The starting design is a 68-residue minibinder that lays two helices against a mostly helical patch on a GCN5-related N-acetyltransferase from Mesorhizobium.

Target sequence: MAPRLQAEHDLPSAELDAVEERLRDYNRRLTGRDDDRALIFALRDEHGRAVGIAAGYSWAGIAGLTLMWVDETYRGLGHGRKLLNAFVAEAAARGSLRIWVSTHNFQAPGLYEKAGFERMSELTGWPEGQSNIILCKTIQST

Starting binder: NEEIKKFLRKEKKEFSLLYYEVAEEVYEIIDEAEEEGDKEKKKKFEDLADFLSELYLEIIKIFNELIR

The predicted pose of the binder on its target:
């Protein structure tokens, strides 16, 4: 019986996570690179609640920062730079050659530029009048 | 040669942990300066944090080259 296409915009995250792991297994088989590792730093308050998170991964010599968040009451106090420096430091310790991040122009891309990230590309119109910027930092070239 | 690389990996890990501890202390000083409204102290320690981050990266590069 042929498979059926279905629109499932609220598919449970657990099922998607399982599919993503199968994709990672496929990538490992094709490349021989099985060194993918989560890379996460959290700032927690006195009650143990997260007030800032830098999260991503490293794999095959590249680290990707996929989440950078600082609670609104803690913004403007240097916590973003603290988290970013920690992420960069760990990526370097793992032997990553480069780090990439995707951020919107309204989310303070200057944070990354001050840390030595350079703009690689910009997707305009997301939302209209705004853009998404991909930046990359080179840690080690050879 | 493998024993030397194993030693260097251990030392690199300990160096990274030390950096995280020192960076945390520097950022606590920055937070304190911000709360006090001391812009000169804040700037000075922000510059120190940046310097330590760059120094760390240079040292890690050396570790990575030696372990390779």
């Amino acid at each position: 019986m042929a498979p059926r296409l279905q629109a499932e915009h609220d598919l449970p995250s657990a099922e998607l996570d399982a599919v993503e792991e199968r994709l990672r297994d496929y990538n490992r088989r094709l490349t021989g690179r099985d060194d993918d590792r989560a890379l996460i730093f959290a700032l927690r308050d006195e009650h143990g609640r997260a007030v800032g998170i830098a999260a991503g991964y490293s794999w095959a010599g590249i680290a990707g920062l996929t989440l950078m968040w600082v609670d609104e009451t803690y913004r403007g106090l240097g916590h973003g730079r603290k988290l970013l420096n920690a992420f960069v430091a760990e990526a370097a310790a793992r032997g990553s050659l480069r780090i990439w991040v995707s951020t919107h122009n309204f989310q303070a891309p200057g944070l990354y530029e001050k840390a030595g990230f350079e703009r690689m590309s910009e997707l305009t119109g997301w939302p209209e009048g705004q853009s998404n910027i991909i930046l990359c930092k080179t840690i080690q070239s050879t | 040669n493998e024993e030397i690389k194993k030693f260097l990996r251990k030392e690199k890990k300990e160096f990274s942990l030390l950096y995280y501890e020192v960076a945390e202390e520097v950022y606590e000083i920055i937070d304190e300066a911000e709360e006090e409204g001391d812009k000169e102290k804040k700037k000075k320690f922000e510059d120190l944090a940046d310097f330590l981050s760059e120094l760390y990266l240079e040292i890690i590069k050396i570790f990575n080259e030696l372990i390779r």

All structures and binding changes here come from a model's predictions, and none is measured.

On the binder's first helix, Lys12 hydrogen-bonds to the backbone of target Ala93, Tyr19 and Tyr20 gather around target Ala89, Glu24 and Tyr27 meet target Lys82, and Glu34 rests against target Leu77. The second helix runs from a salt bridge between Asp50 and target Arg81, through Tyr56, Leu57 and Ile60 on the target's Ala89, Val88 and Ala92, to Lys61 and Asn64 beside target Gln140.

## Step 1: isoleucine 60 to lysine

The prediction for isoleucine 60 to lysine places it far below the running best, which for now is the starting design. Ile60 sits against target Ala92, whereas the lysine variant has no reliable docked position. A likely reason is that alanine's methyl group suits a hydrocarbon neighbor and offers nothing to compensate a charge drawn out of water. Ile60 stays.

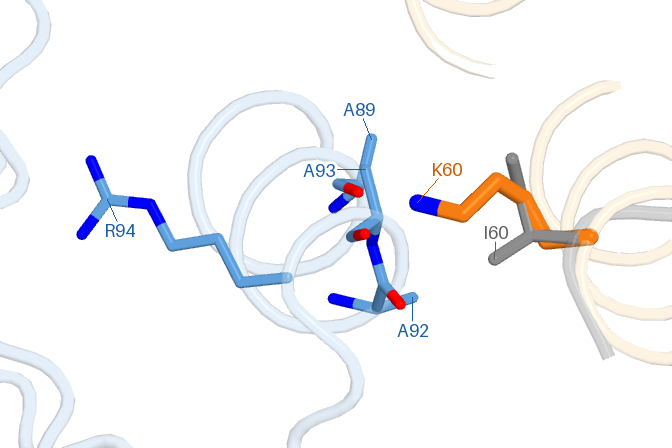
Isoleucine 60 (gray) to lysine (orange), overlaid on the earlier pose, with target Ala89, Ala92, Ala93 and Arg94 in blue. Each close-up shows one of several predicted models, with close polar atoms joined by dashes; the text goes by what most predictions agree on, which may be fewer bonds.

## Step 2: leucine 57 to phenylalanine

As far as predicted binding goes, leucine 57 to phenylalanine is highly detrimental. Leu57 makes a nonpolar contact with target Val88, and with phenylalanine there the model cannot place the binder with confidence. Both side chains are hydrophobic, so the trouble is probably the size and flat shape of the ring. Leu57 is kept.

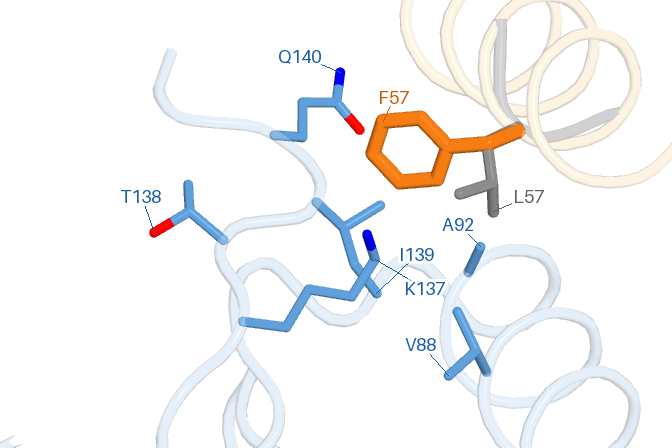
Leucine 57 to phenylalanine, superimposed on the earlier pose near target Val88, Ala92, Lys137 and Ile139.

## Step 3: lysine 61 to glutamate

Following the replacement of lysine 61 with glutamate, the complex is predicted to be much less stable. Lys61 lies against target Gln140, while the variant yields no trustworthy arrangement. A negative charge may be unwelcome by this target loop, although contact with a neutral glutamine does not explain so large a loss. The replacement is dropped.

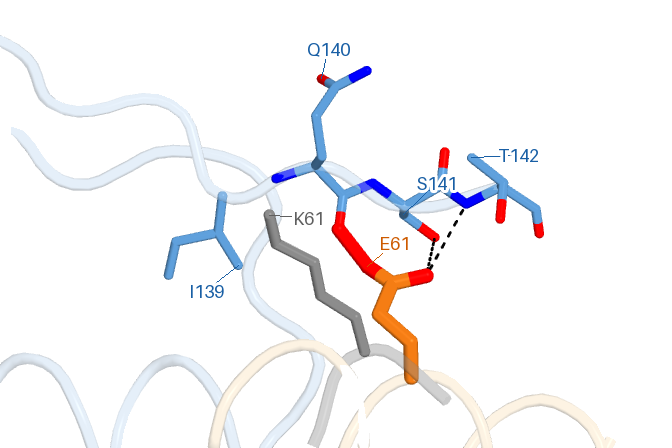
Lysine 61 to glutamate, beside target Ile139, Gln140, Ser141 and Thr142.

## Step 4: lysine 61 to arginine

The computed affinity with lysine 61 changed to arginine roughly equals that of the running best. Arginine keeps the contact with target Gln140 and adds a hydrogen bond to the backbone of target Ile139. That bond brings no clear gain, perhaps because water already satisfies the same groups. Lys61 remains.

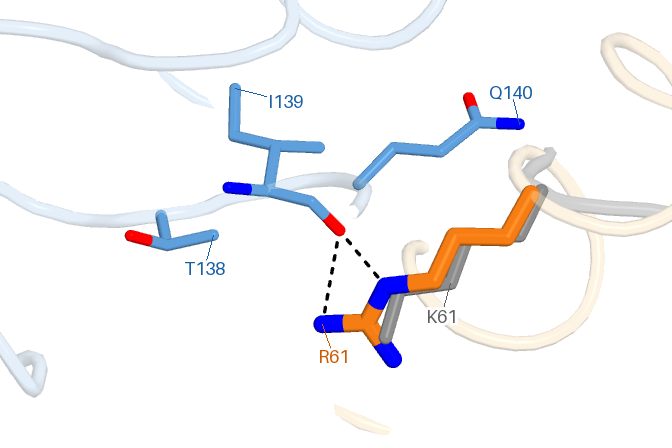
Lysine 61 to arginine, with target Thr138, Ile139 and Gln140.

## Step 5: glutamate 46 to tryptophan

Glutamate 46 to tryptophan is predicted to be strongly favorable for binding. Glu46, on the second helix, has no consistent partner, but tryptophan settles against target Gly78 and Arg81. Glycine leaves the backbone open to a broad ring, and arginine offers a long stem and a flat end to lean on, which plausibly explains the gain.

Target Lys82 also switches its salt bridge from binder Glu24 to binder Asp31, so the benefit may not all be local. The Trp46 design becomes the running best.

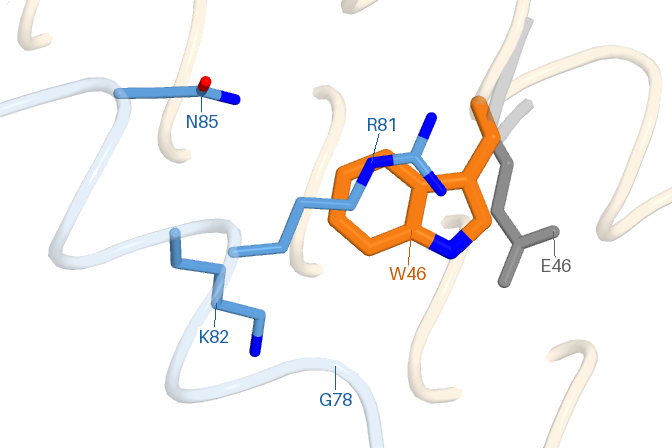
Glutamate 46 to tryptophan, with target Gly78, Arg81, Lys82 and Asn85.

## Step 6: tyrosine 27 to glutamine

Modelling puts tyrosine 27 to glutamine far below the running best. From the first helix, Tyr27 leans on target Lys82 and hydrogen-bonds to target Asn85. With glutamine, the binder's placement becomes uncertain. Glutamine can form hydrogen bonds too, but it probably lacks the reach and ring surface to do both jobs. Tyr27 stays.

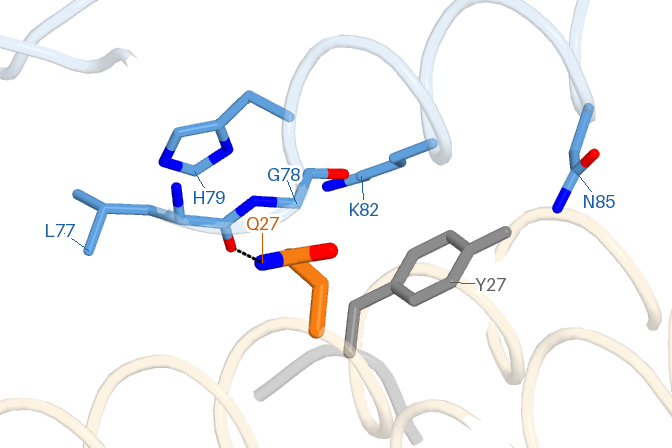
Tyrosine 27 to glutamine, near target Leu77, Gly78, His79, Lys82 and Asn85.

## Step 7: lysine 12 to tyrosine

For modelled binding to the target, lysine 12 to tyrosine is very damaging. Lys12 hydrogen-bonds to the backbone of target Ala93, and no dependable complex emerges with tyrosine. That alanine lies at the end of a target helix, where free carbonyl groups tend to welcome a positive, flexible donor. A stiff, neutral ring may be a poor substitute, and Lys12 is retained.

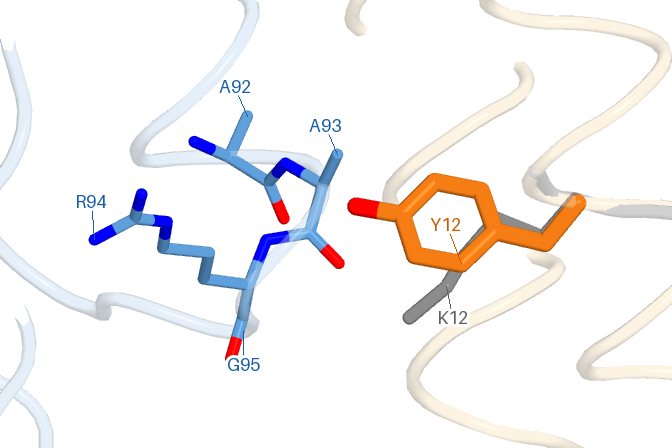
Lysine 12 to tyrosine, laid over the earlier pose beside target Ala92, Ala93, Arg94 and Gly95.

## Step 8: tyrosine 27 to aspartate

After changing tyrosine 27 to aspartate, the complex is expected to be far less stable. Asp27 still touches target Lys82 and forms a salt bridge with target Arg81, but the hydrogen bond to target Asn85 is gone. Together with the glutamine result, this suggests that tyrosine's ring and reach are worth more here than a new charge pair. The running best is unchanged.

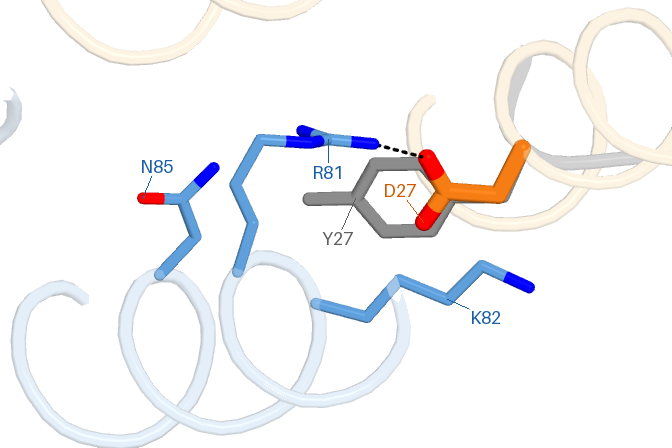
Tyrosine 27 to aspartate, with target Arg81, Lys82 and Asn85.

## Step 9: aspartate 31 to tryptophan

The predicted affinity conferred by aspartate 31 to tryptophan trails that of the running best by a wide margin. This first-helix position trades its salt bridge with target Lys82 for packing against target Leu77 and His79. Elsewhere, binder Glu24 pairs with target Lys82 again, and binder Tyr20 reaches target Ala86. These additions apparently cannot make up for losing the aspartate or fitting in so much bulk, so Asp31 stays.

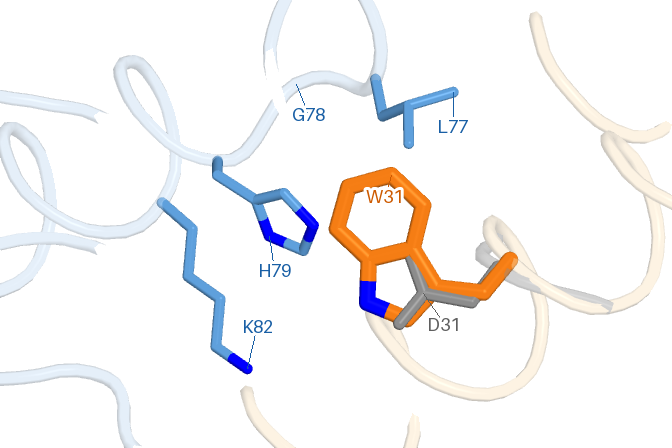
Aspartate 31 to tryptophan, with target Leu77, Gly78, His79 and Lys82.

## Step 10: lysine 12 to tryptophan

Lysine 12 to tryptophan is computed to be very unfavorable for binding. Lysine's hydrogen bond to the backbone of target Ala93 is given up, and the model finds no convincing fit for the variant. With tyrosine and tryptophan faring alike, this helix end seems to prefer a slender, charged donor to an aromatic one. Lys12 is kept again.

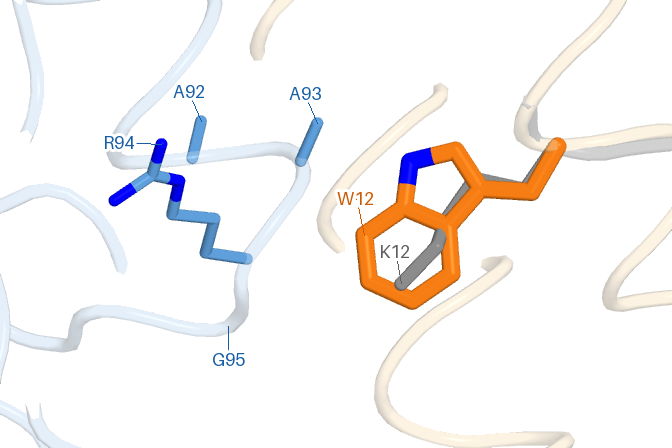
Lysine 12 to tryptophan, overlaid on the earlier pose with target Ala92, Ala93, Arg94 and Gly95.

## Step 11: leucine 57 to tryptophan

The model ranks leucine 57 to tryptophan far below the running best. Where leucine nestles against target Val88, tryptophan leaves the docking unresolved. This echoes phenylalanine and supports the idea that the space fits a branched aliphatic group better than a large ring. Leu57 remains.

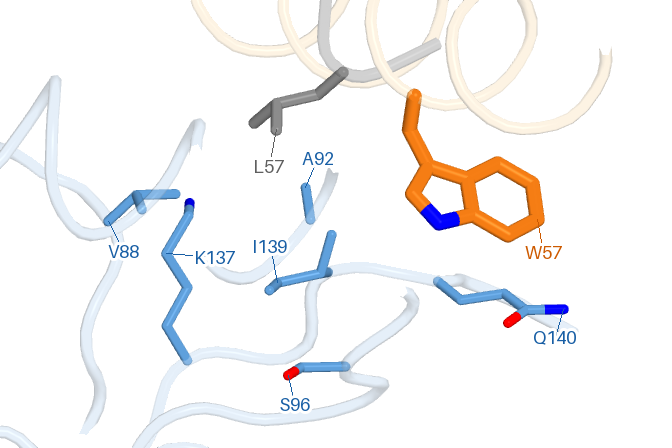
Leucine 57 to tryptophan, among target Val88, Ala92, Ser96, Lys137, Ile139 and Gln140.

## Step 12: aspartate 50 to alanine

In terms of expected binding, aspartate 50 to alanine is severely detrimental. Alanine removes the carboxylate that pairs with target Arg81, and the binder no longer has a well-defined position. That salt bridge is probably an anchor, and it may also hold the arginine where binder Trp46 can lie against it. Asp50 stays.

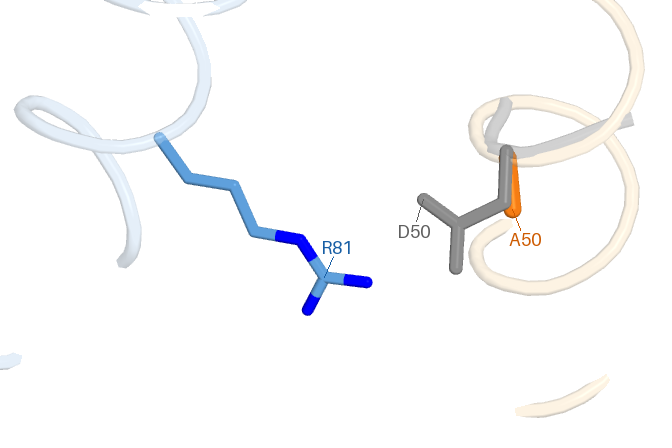
Aspartate 50 to alanine, superimposed on the earlier pose next to target Arg81.

## Step 13: glutamate 65 to alanine

With glutamate 65 changed to alanine, the modelled complex is about as stable as before. Glu65, near the binder's C-terminus, only grazes target Gln140, and alanine makes no lasting contact. The position appears to contribute little, and the replacement is not carried forward.

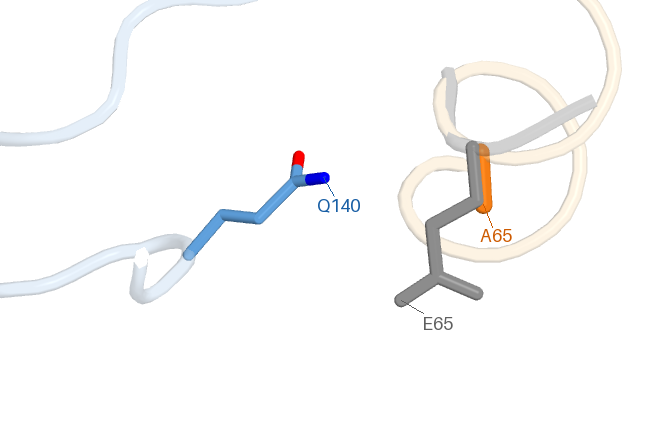
Glutamate 65 to alanine, near target Gln140.

## Step 14: lysine 61 to alanine

The affinity predicted for lysine 61 to alanine about matches that of the running best. In that design, Lys61 both rests on target Gln140 and shares a backbone hydrogen bond with it, while alanine keeps only the packing. Neither length nor positive charge seems necessary, so the earlier glutamate result more likely reflects the added negative charge than the missing lysine. With no gain on offer, Lys61 stays.

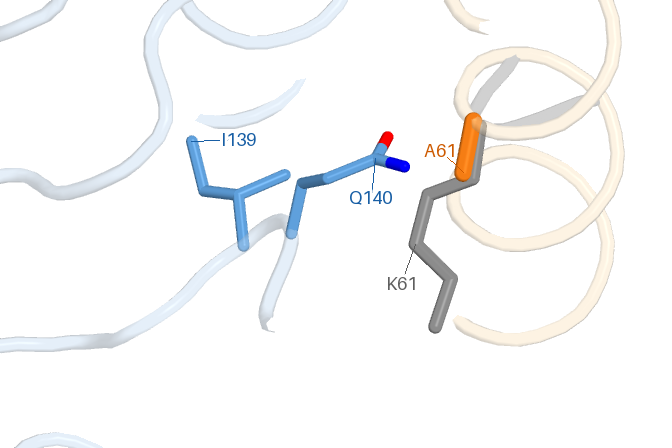
Lysine 61 to alanine, beside target Ile139 and Gln140.

## Step 15: leucine 57 to lysine

Leucine 57 to lysine is strongly unfavorable for predicted binding. The contact with target Val88 gives way to a complex too uncertain to interpret. Lysine presumably brings a charge into a nonpolar spot, with target Lys137 also nearby. Taken with the aromatic replacements, this suggests that the position needs both leucine's modest size and its hydrophobicity. Leu57 is retained.

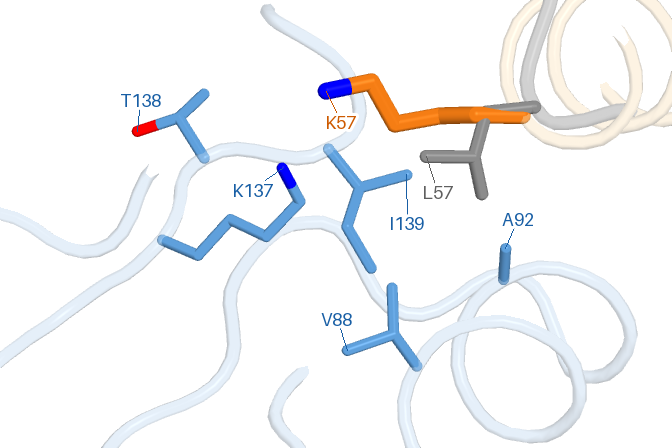
Leucine 57 to lysine, laid over the earlier pose near target Val88, Ala92, Lys137 and Ile139.

## Step 16: serine 53 to leucine

The prediction for serine 53 to leucine places it above the running best. Ser53 sits between Asp50 and Leu57 on the binder's second helix without steadily touching the target. Leucine reaches target Asn85 and Ala89, and binder Tyr20 gains a contact with target Ala86. The longer side chain probably fills a gap within the interface, and leucine's preference for helices may help too. This replacement is kept.

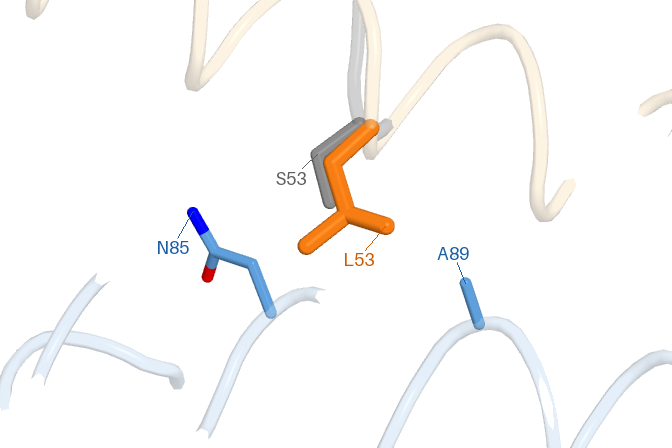
Serine 53 to leucine, with target Asn85 and Ala89.

## The resulting design and what the target wants

The best design overall combines glutamate 46 to tryptophan with serine 53 to leucine. It is predicted to bind far better than the start, and its interface is modelled with confidence.

Final binder: NEEIKKFLRKEKKEFSLLYYEVAEEVYEIIDEAEEEGDKEKKKKFWDLADFLLELYLEIIKIFNELIR

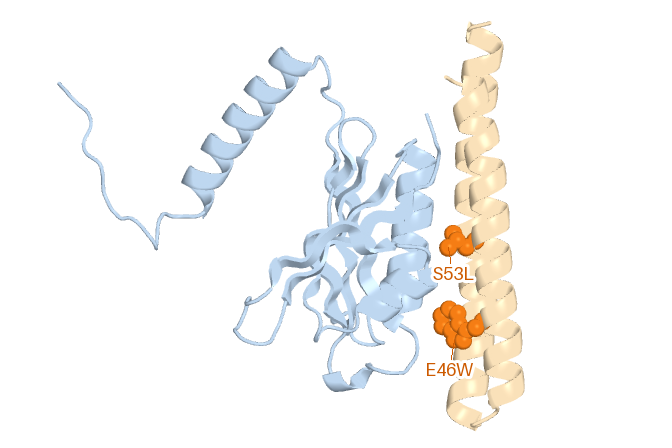
The whole final complex, with the target pale blue, the binder pale orange, and binder Trp46 and Leu53 as orange spheres.

The predictions favor a binder that covers the target's Val88, Ala89 and Ala92 with medium-sized aliphatic side chains, namely Leu53, Leu57 and Ile60, and lays tryptophan at position 46 over target Gly78 and Arg81. Both gains come from giving a hydrophobic side chain to a position that previously had no steady contact. Binder Tyr19, Tyr20, Glu34, Tyr56 and Asn64 also touch the target, but no step tests their importance.

Around that core, the predictions favor aspartates at binder positions 50 and 31 to pair with target Arg81 and Lys82, tyrosine at 27 to span target Lys82 and Asn85, and lysine at 12 to meet the backbone of target Ala93. Binder position 61 tolerates arginine or alanine, and 65 tolerates alanine.

In the binder, they disfavor aromatic rings at 12 and 57, tryptophan at 31, lysine at 57 or 60, glutamate at 61, smaller polar residues at 27, and loss of the acid at 50.